The starting design is a 67-residue helical minibinder set against a PAS domain-containing protein from Pseudomonadota. The target sequence may represent just one domain of that protein.

Target: MQSFDAISTAALHGMDDAGLDALSYGVIGLDRNGLVVVYNATEAALAGLSRSRVVGGQFFDNIAQCMNNFMVAQRFEDEPELDAVIDFVLTLRMKPTPVKLRLLQTRDVPLRYVLVERDLAGR

Starting design: NGVSEKLFKLFEKSAKKDYKMYKKEGYSDEEIFDLFLLQAIYAFKKNLTEEDLKRFEKIIDEVIENN

Predicted complex (target, then binder):
Amino acid sequence: MQSFDAISTAALHGMDDAGLDALSYGVIGLDRNGLVVVYNATEAALAGLSRSRVVGGQFFDNIAQCMNNFMVAQRFEDEPELDAVIDFVLTLRMKPTPVKLRLLQTRDVPLRYVLVERDLAGR
Amino acid sequence: NGVSEKLFKLFEKSAKKDYKMYKKEGYSDEEIFDLFLLQAIYAFKKNLTEEDLKRFEKIIDEVIENN
Repeated sequence: MQSFDAISTAALHGMDDAGLDALSYGVIGLDRNGLVVVYNATEAALAGLSRSRVVGGQFFDNIAQCMNNFMVAQRFEDEPELDAVIDFVLTLRMKPTPVKLRLLQTRDVPLRYVLVERDLAGR
Repeated sequence: NGVSEKLFKLFEKSAKKDYKMYKKEGYSDEEIFDLFLLQAIYAFKKNLTEEDLKRFEKIIDEVIENN
């Protein structure tokens, strides 16, 4: 199983839905216009948003407006080669959720990826 | 050392937009203050000085009061 820190954009792009759904972290794949193409089962379950309602939607404009800022959305516009892990607070269901986001984009893969690892290790 | 002027301005711009979104979703001003402060602390913790924290608090107060 490809780890959150080590998986490549090429590996993500080469996975079918079953492979993506088997990952322990959320995977969001966006086309270059920001439409959701990939939304794996892990993210759907943990975010509480169904895949059928998310795929085909404008991710930063309509689904995850908390990411439509200089920390996430703008980086995809500014950095054609991007691989960064950031600490972030999601507010998708009106409950602040600390996460790690991994932002992935390479020139040779048509999708942008946002990977979401939720911090479940409370003390 | 600390958070750059560019980052403060970007944070402020983002907060103005997010305030409108959170009000439409039904968050109270107290909840919105806590959300913005949590994000600043979590995102910038490695570079966050006590002066930076006070400045984030002031920016957040101004966004809430003026928007």

Every structure and outcome described here comes from computation, not from measurement.

The binder engages the target with two helices. On helix 1, L7 and L10 rest against the target's loop residue F70, K17 and M21 meet a target helix at Q65 and C66, and Y22 hydrogen-bonds to target T91. Binder Y27, in the following loop, reaches target M94. On helix 2, L35 touches target P96, while L38, Q39 and Y42 cover a strand surface formed by target D87, F88, V89 and P98. Binder A43 and F44 contact target M71 and F70, and binder K45 forms a salt bridge with target D87. Every substitution below is in the binder and is made on the best design so far.

The first design carries K17→Q on helix 1, where the lysine hydrogen-bonds to the backbone of target Q65. The substitution is predicted to leave the binder about as potent as the starting design. The shorter, neutral glutamine makes no steady contact with the target, which suggests that this hydrogen bond contributes little. Exposed bonds often do, because water offers an equally good partner. K17 stays.

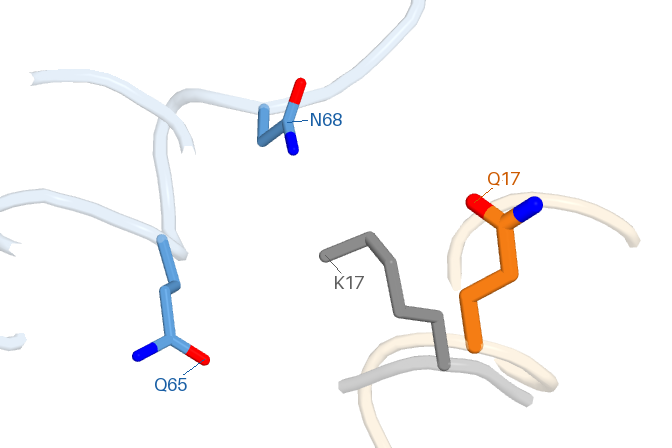
K17→Q is shown near target Q65 and N68, with the old side chain in gray, the new one in orange and the target's residues in blue. In every panel, a dashed line is a polar contact in that particular model; the discussion ignores those that don't recur across predictions.

One turn along the helix, M21→Q replaces a methionine that lies against target Q65 and C66. The modelled interaction keeps roughly the strength of the starting design. Glutamine still touches Q65 but not C66, and binder K17 loses its bond to Q65. This patch seems to tolerate a polar side chain of similar length without rewarding it, and M21 is retained.

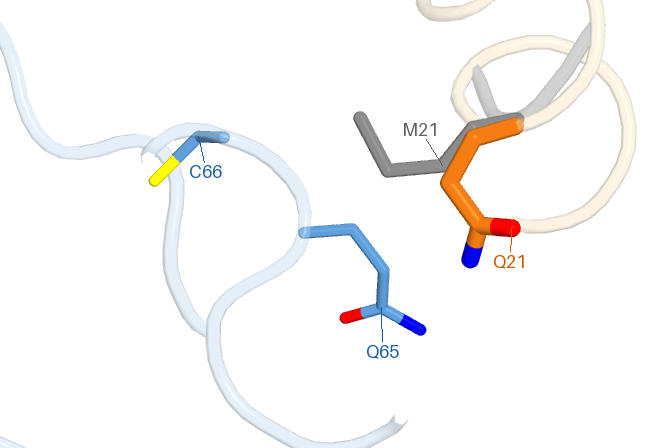
M21→Q is shown with target Q65 and C66.

On helix 2, L38→Y changes a leucine that sits on target V89. Incorporating it is expected to boost affinity. The tyrosine keeps V89 and also reaches target P98. Two hydrogen bonds to the target backbone appear elsewhere, from binder K17 to N68 and from binder Y42 to V99. Aromatic rings stack well on proline, so the gain plausibly comes from covering more of this nonpolar surface, perhaps helped by the new bonds. The Y38 variant becomes the best design so far.

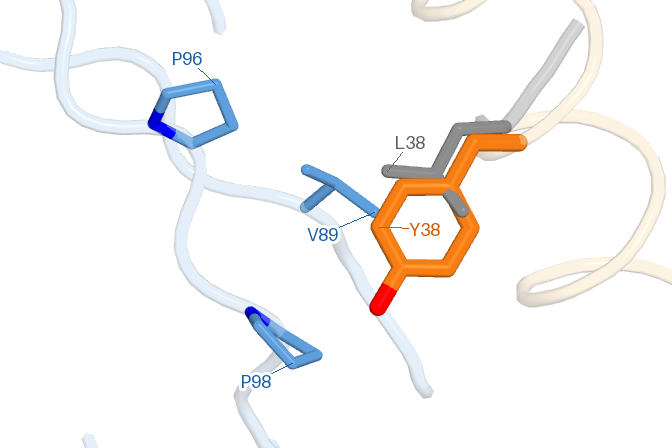
L38→Y is shown with target V89, P96 and P98.

Y22→F removes the hydroxyl from a helix 1 tyrosine that both leans on target T91 and hydrogen-bonds to it. The prediction is a far less potent binder than the best design so far. The variant cannot be placed on the target with confidence, so there are no new contacts to read. Since the ring is unchanged, the likely cause is the lost hydrogen bond, and Y22 is kept.

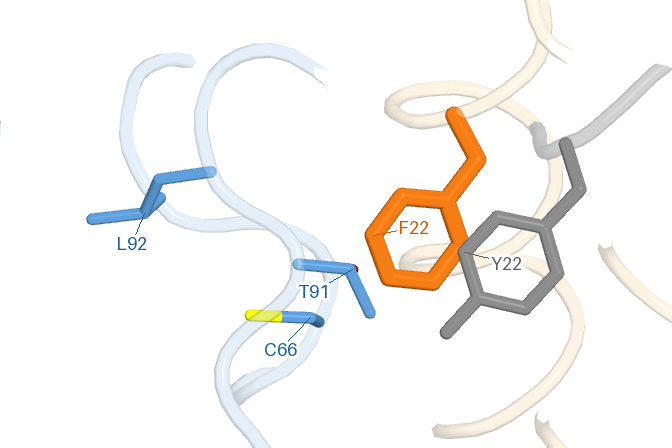
Y22→F, laid onto the earlier design's pose, is shown with target C66, T91 and L92.

L10→I exchanges one of the helix 1 leucines on target F70 for its isomer. The computed interaction loses a great deal of strength, and no reliable binding arrangement emerges. Isoleucine is as hydrophobic as leucine but branches closer to the backbone, so shape may matter here more than greasiness alone. Leucine stays.

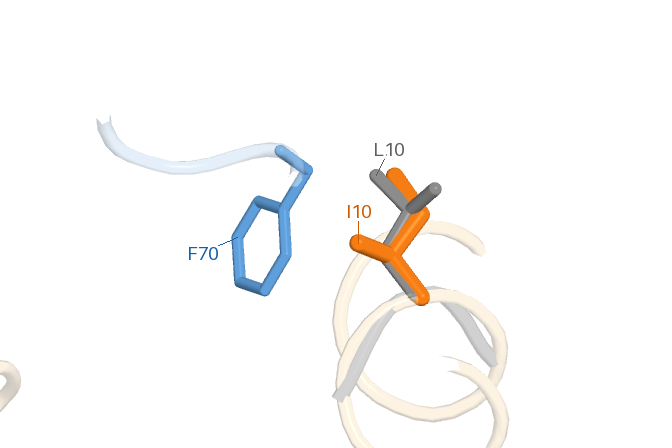
L10→I, superimposed on the earlier design's pose, is shown beside target F70.

The next design carries D18→T, at a helix 1 aspartate that only grazes target Q65. Incorporating it is predicted to reduce affinity sharply, and the position of the binder becomes uncertain. So faint a contact does not explain the loss. The aspartate might support the binder's own structure, but that is conjecture. D18 is retained.

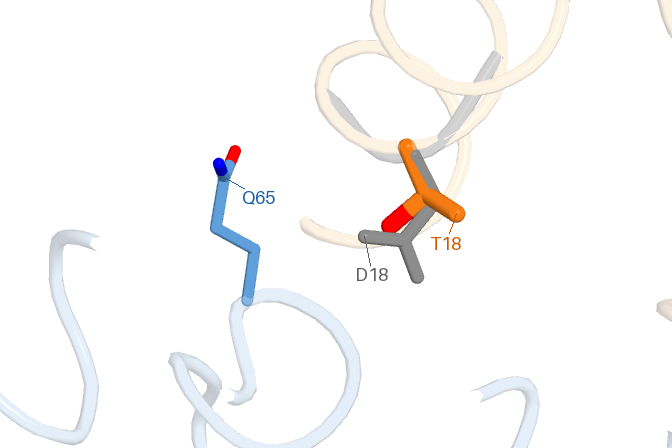
D18→T, laid onto the earlier design's pose, is shown near target Q65.

Y42→A cuts a helix 2 tyrosine down to a methyl group. The tyrosine spreads across target D87, F88, V89 and P98 and hydrogen-bonds to the backbone of V99. The binder is expected to be less potent than the best design so far, and its complex is not modelled with confidence. Alanine can supply neither the broad packing nor a side-chain hydrogen bond, and either loss could be responsible. The substitution is dropped.

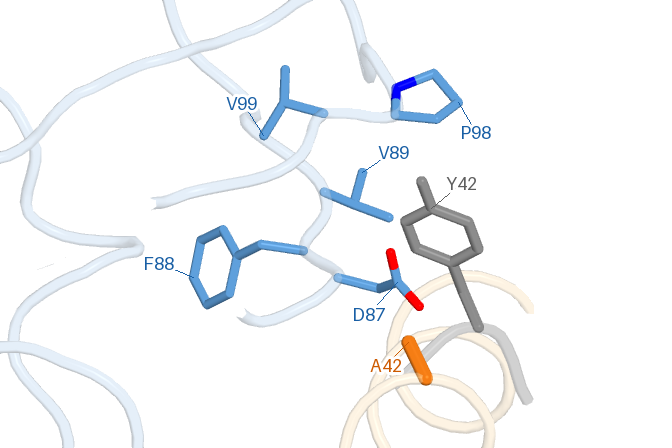
Y42→A is shown with target D87, F88, V89, P98 and V99.

At the same position, Y42→F keeps the ring that covers those target strands and removes only the hydroxyl. The predicted interaction is far weaker than that of the best design so far, again without a dependable pose. This points to the hydroxyl, presumably through its bond to target V99, although the contacts do not explain why phenylalanine fares worse than alanine. Y42 stays.

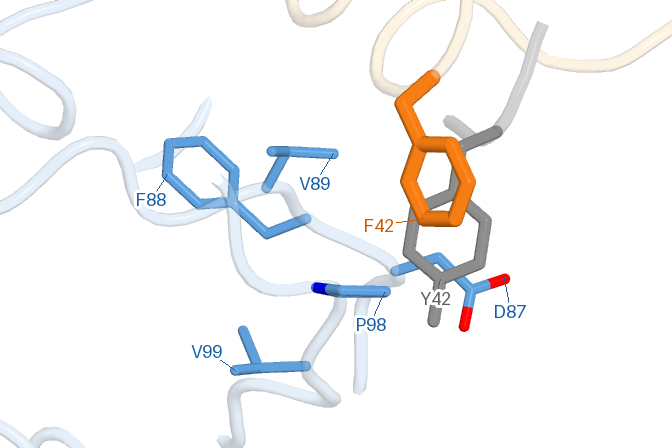
Y42→F is shown with target D87, F88, V89, P98 and V99.

Near the end of helix 1, E25→V replaces a glutamate that lies along target M94. Incorporating it is expected to lower affinity greatly, and the model no longer settles on a trustworthy complex. A nonpolar residue might seem a natural partner for methionine, but valine is short and favors helices less than glutamate does. Either reach or helix stability could be the problem. E25 is kept.

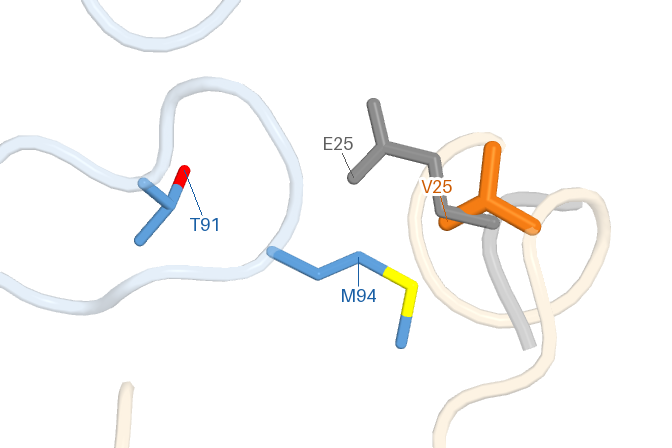
E25→V, superimposed on the earlier design's pose, is shown with target T91 and M94.

Y42→W puts a larger ring in place of the tyrosine that covers target D87 through V89 and P98 and bonds to V99. The modelled binder is less potent than the best design so far, and its placement is unreliable. Tryptophan can donate a hydrogen bond, but from a different position. Taken together, the alanine, phenylalanine and tryptophan variants suggest that this site needs tyrosine's particular pairing of ring and hydroxyl, so Y42 remains.

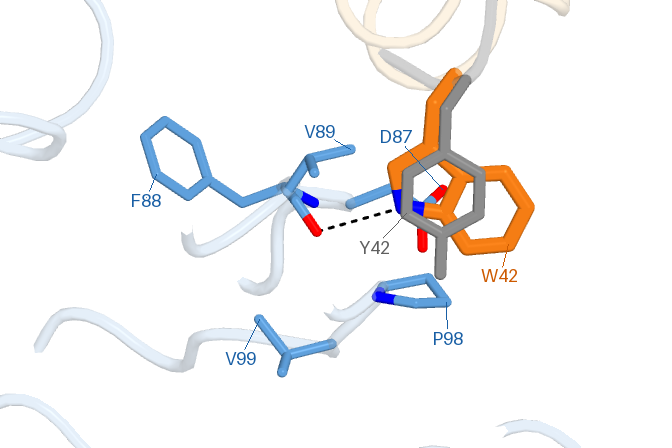
Y42→W is shown with target D87, F88, V89, P98 and V99.

Back on helix 1, F11→M changes a phenylalanine that just brushes target F70. The computed interaction loses much of its strength, with no convincing pose for the variant. The slight original contact hardly accounts for this. A rigid aromatic ring may brace this part of the interface in a way that flexible methionine cannot. The substitution is not carried forward.

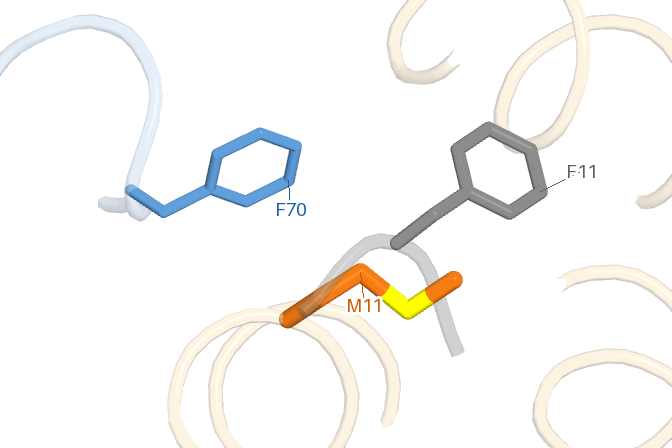
F11→M is shown beside target F70.

F11→W replaces the same phenylalanine, at the fringe of target F70, with tryptophan. Incorporating it is predicted to boost affinity greatly. W11 now packs directly against F70, while binder S14 gives up a contact it had with that residue. The larger ring probably closes a gap that phenylalanine only begins to span, and a preference for broad aromatic surface also fits the methionine result. This variant, with W11 and Y38, becomes the best design so far.

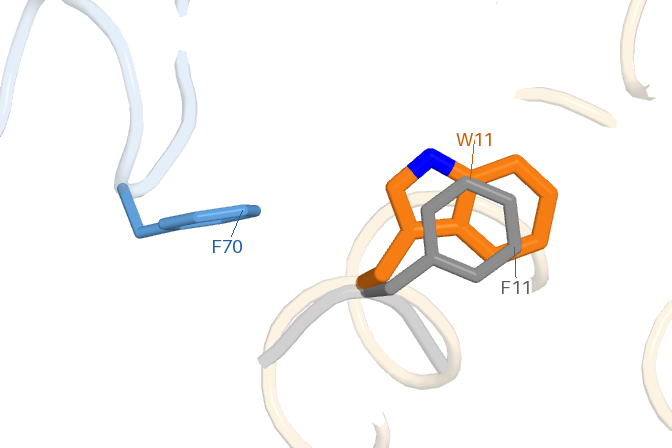
F11→W is shown beside target F70.

Next door, L10→F puts an aromatic ring in place of the leucine resting on target F70. The binder is expected to be less potent than the best design so far. Phenylalanine still contacts F70, so the contacts alone do not explain the decline. With isoleucine also disfavored, the space seems to suit leucine's shape in particular, and L10 stays.

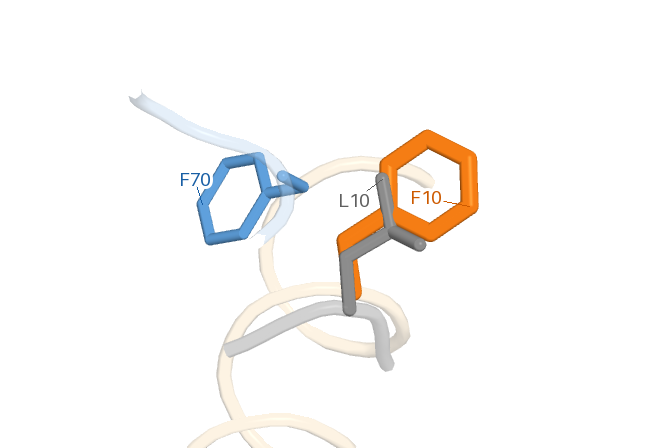
L10→F is shown beside target F70.

A turn earlier, L7→T swaps another leucine on target F70 for a smaller, partly polar residue. The modelled interaction gains strength over the best design so far. Threonine maintains the contact with F70, and no new one appears to explain the gain. Possibly a smaller side chain leaves more room for L10 and W11 to settle around the target's ring. T7 joins W11 and Y38 in the best design so far.

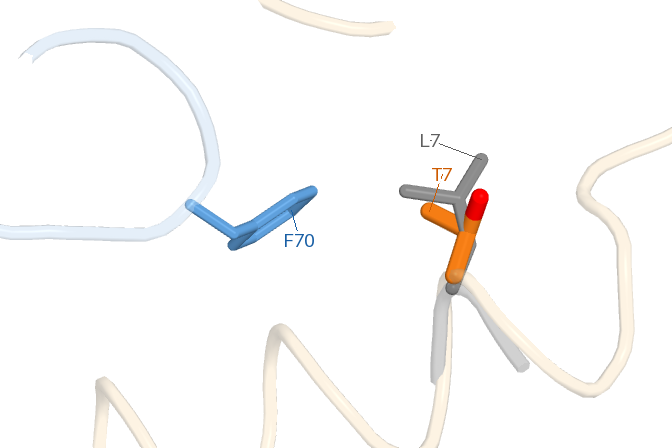
L7→T is shown beside target F70.

In the loop after helix 2, K45→I replaces a lysine that lies against target D87 and forms a salt bridge with it. Incorporating it is predicted to reduce affinity. Isoleucine makes no lasting contact with the target, most likely because it has neither the reach nor the positive charge to engage the aspartate. K45 is retained.

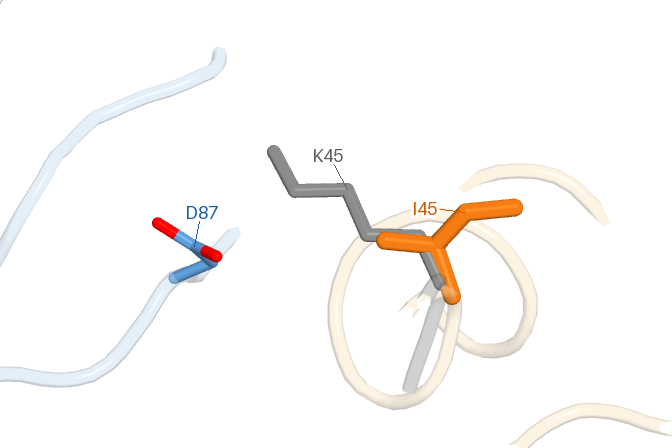
K45→I is shown with target D87.

On helix 3, D61→T changes an aspartate that has no steady contact with the target. The computed potency is about equal to that of the best design so far. Threonine makes no such contact either, as fits a position away from the interface, and D61 stays.

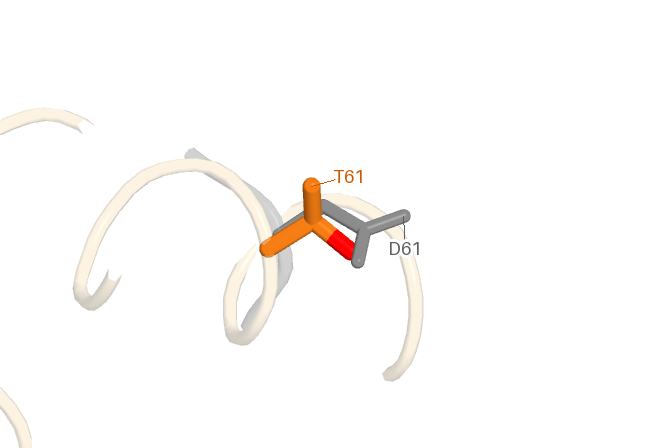
D61→T is shown with no target residue close enough to be drawn.

The best design overall carries L7→T, F11→W and L38→Y. It is predicted to bind far more strongly than the starting design, and its interface is modelled with confidence.

Final design: NGVSEKTFKLWEKSAKKDYKMYKKEGYSDEEIFDLFLYQAIYAFKKNLTEEDLKRFEKIIDEVIENN

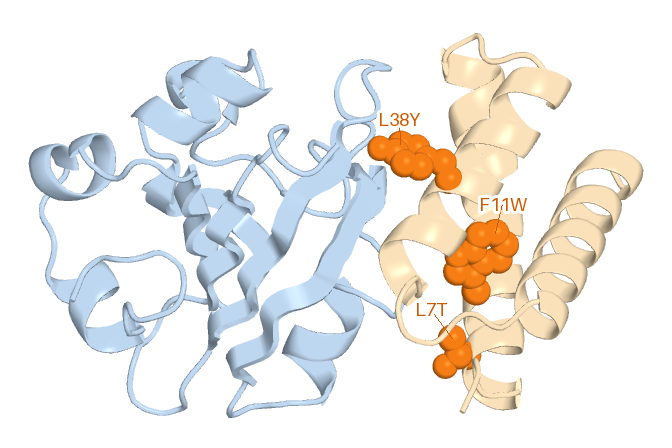
The whole final complex is shown with the target in pale blue, the binder in pale orange and the side chains that differ from the start as orange spheres.

The predictions favor a binder that surrounds target F70 with well-fitted side chains: small threonine at 7, leucine at 10 and a broad tryptophan ring at 11. Over target V89 and P98 they favor tyrosines at binder positions 38 and 42, with the latter also bonding to the backbone of target V99. They also favor keeping Y22 for its hydrogen bond to target T91, E25 alongside target M94, the positive charge of K45 opposite target D87, and D18, whose role is unclear. Binder Y27, L35 and Q39 contribute contacts as well but are untested, while positions 17, 21 and 61 each tolerate the one substitution tried.

The computed outcomes argue against removing the hydroxyl from Y22 or Y42, putting alanine or tryptophan at 42, isoleucine or phenylalanine at 10 or methionine at 11, and placing short branched residues at 18, 25 or 45. In these models, the target rewards added aromatic surface at 11 and 38, while at 10, 22 and 42 even the most conservative substitution is costly.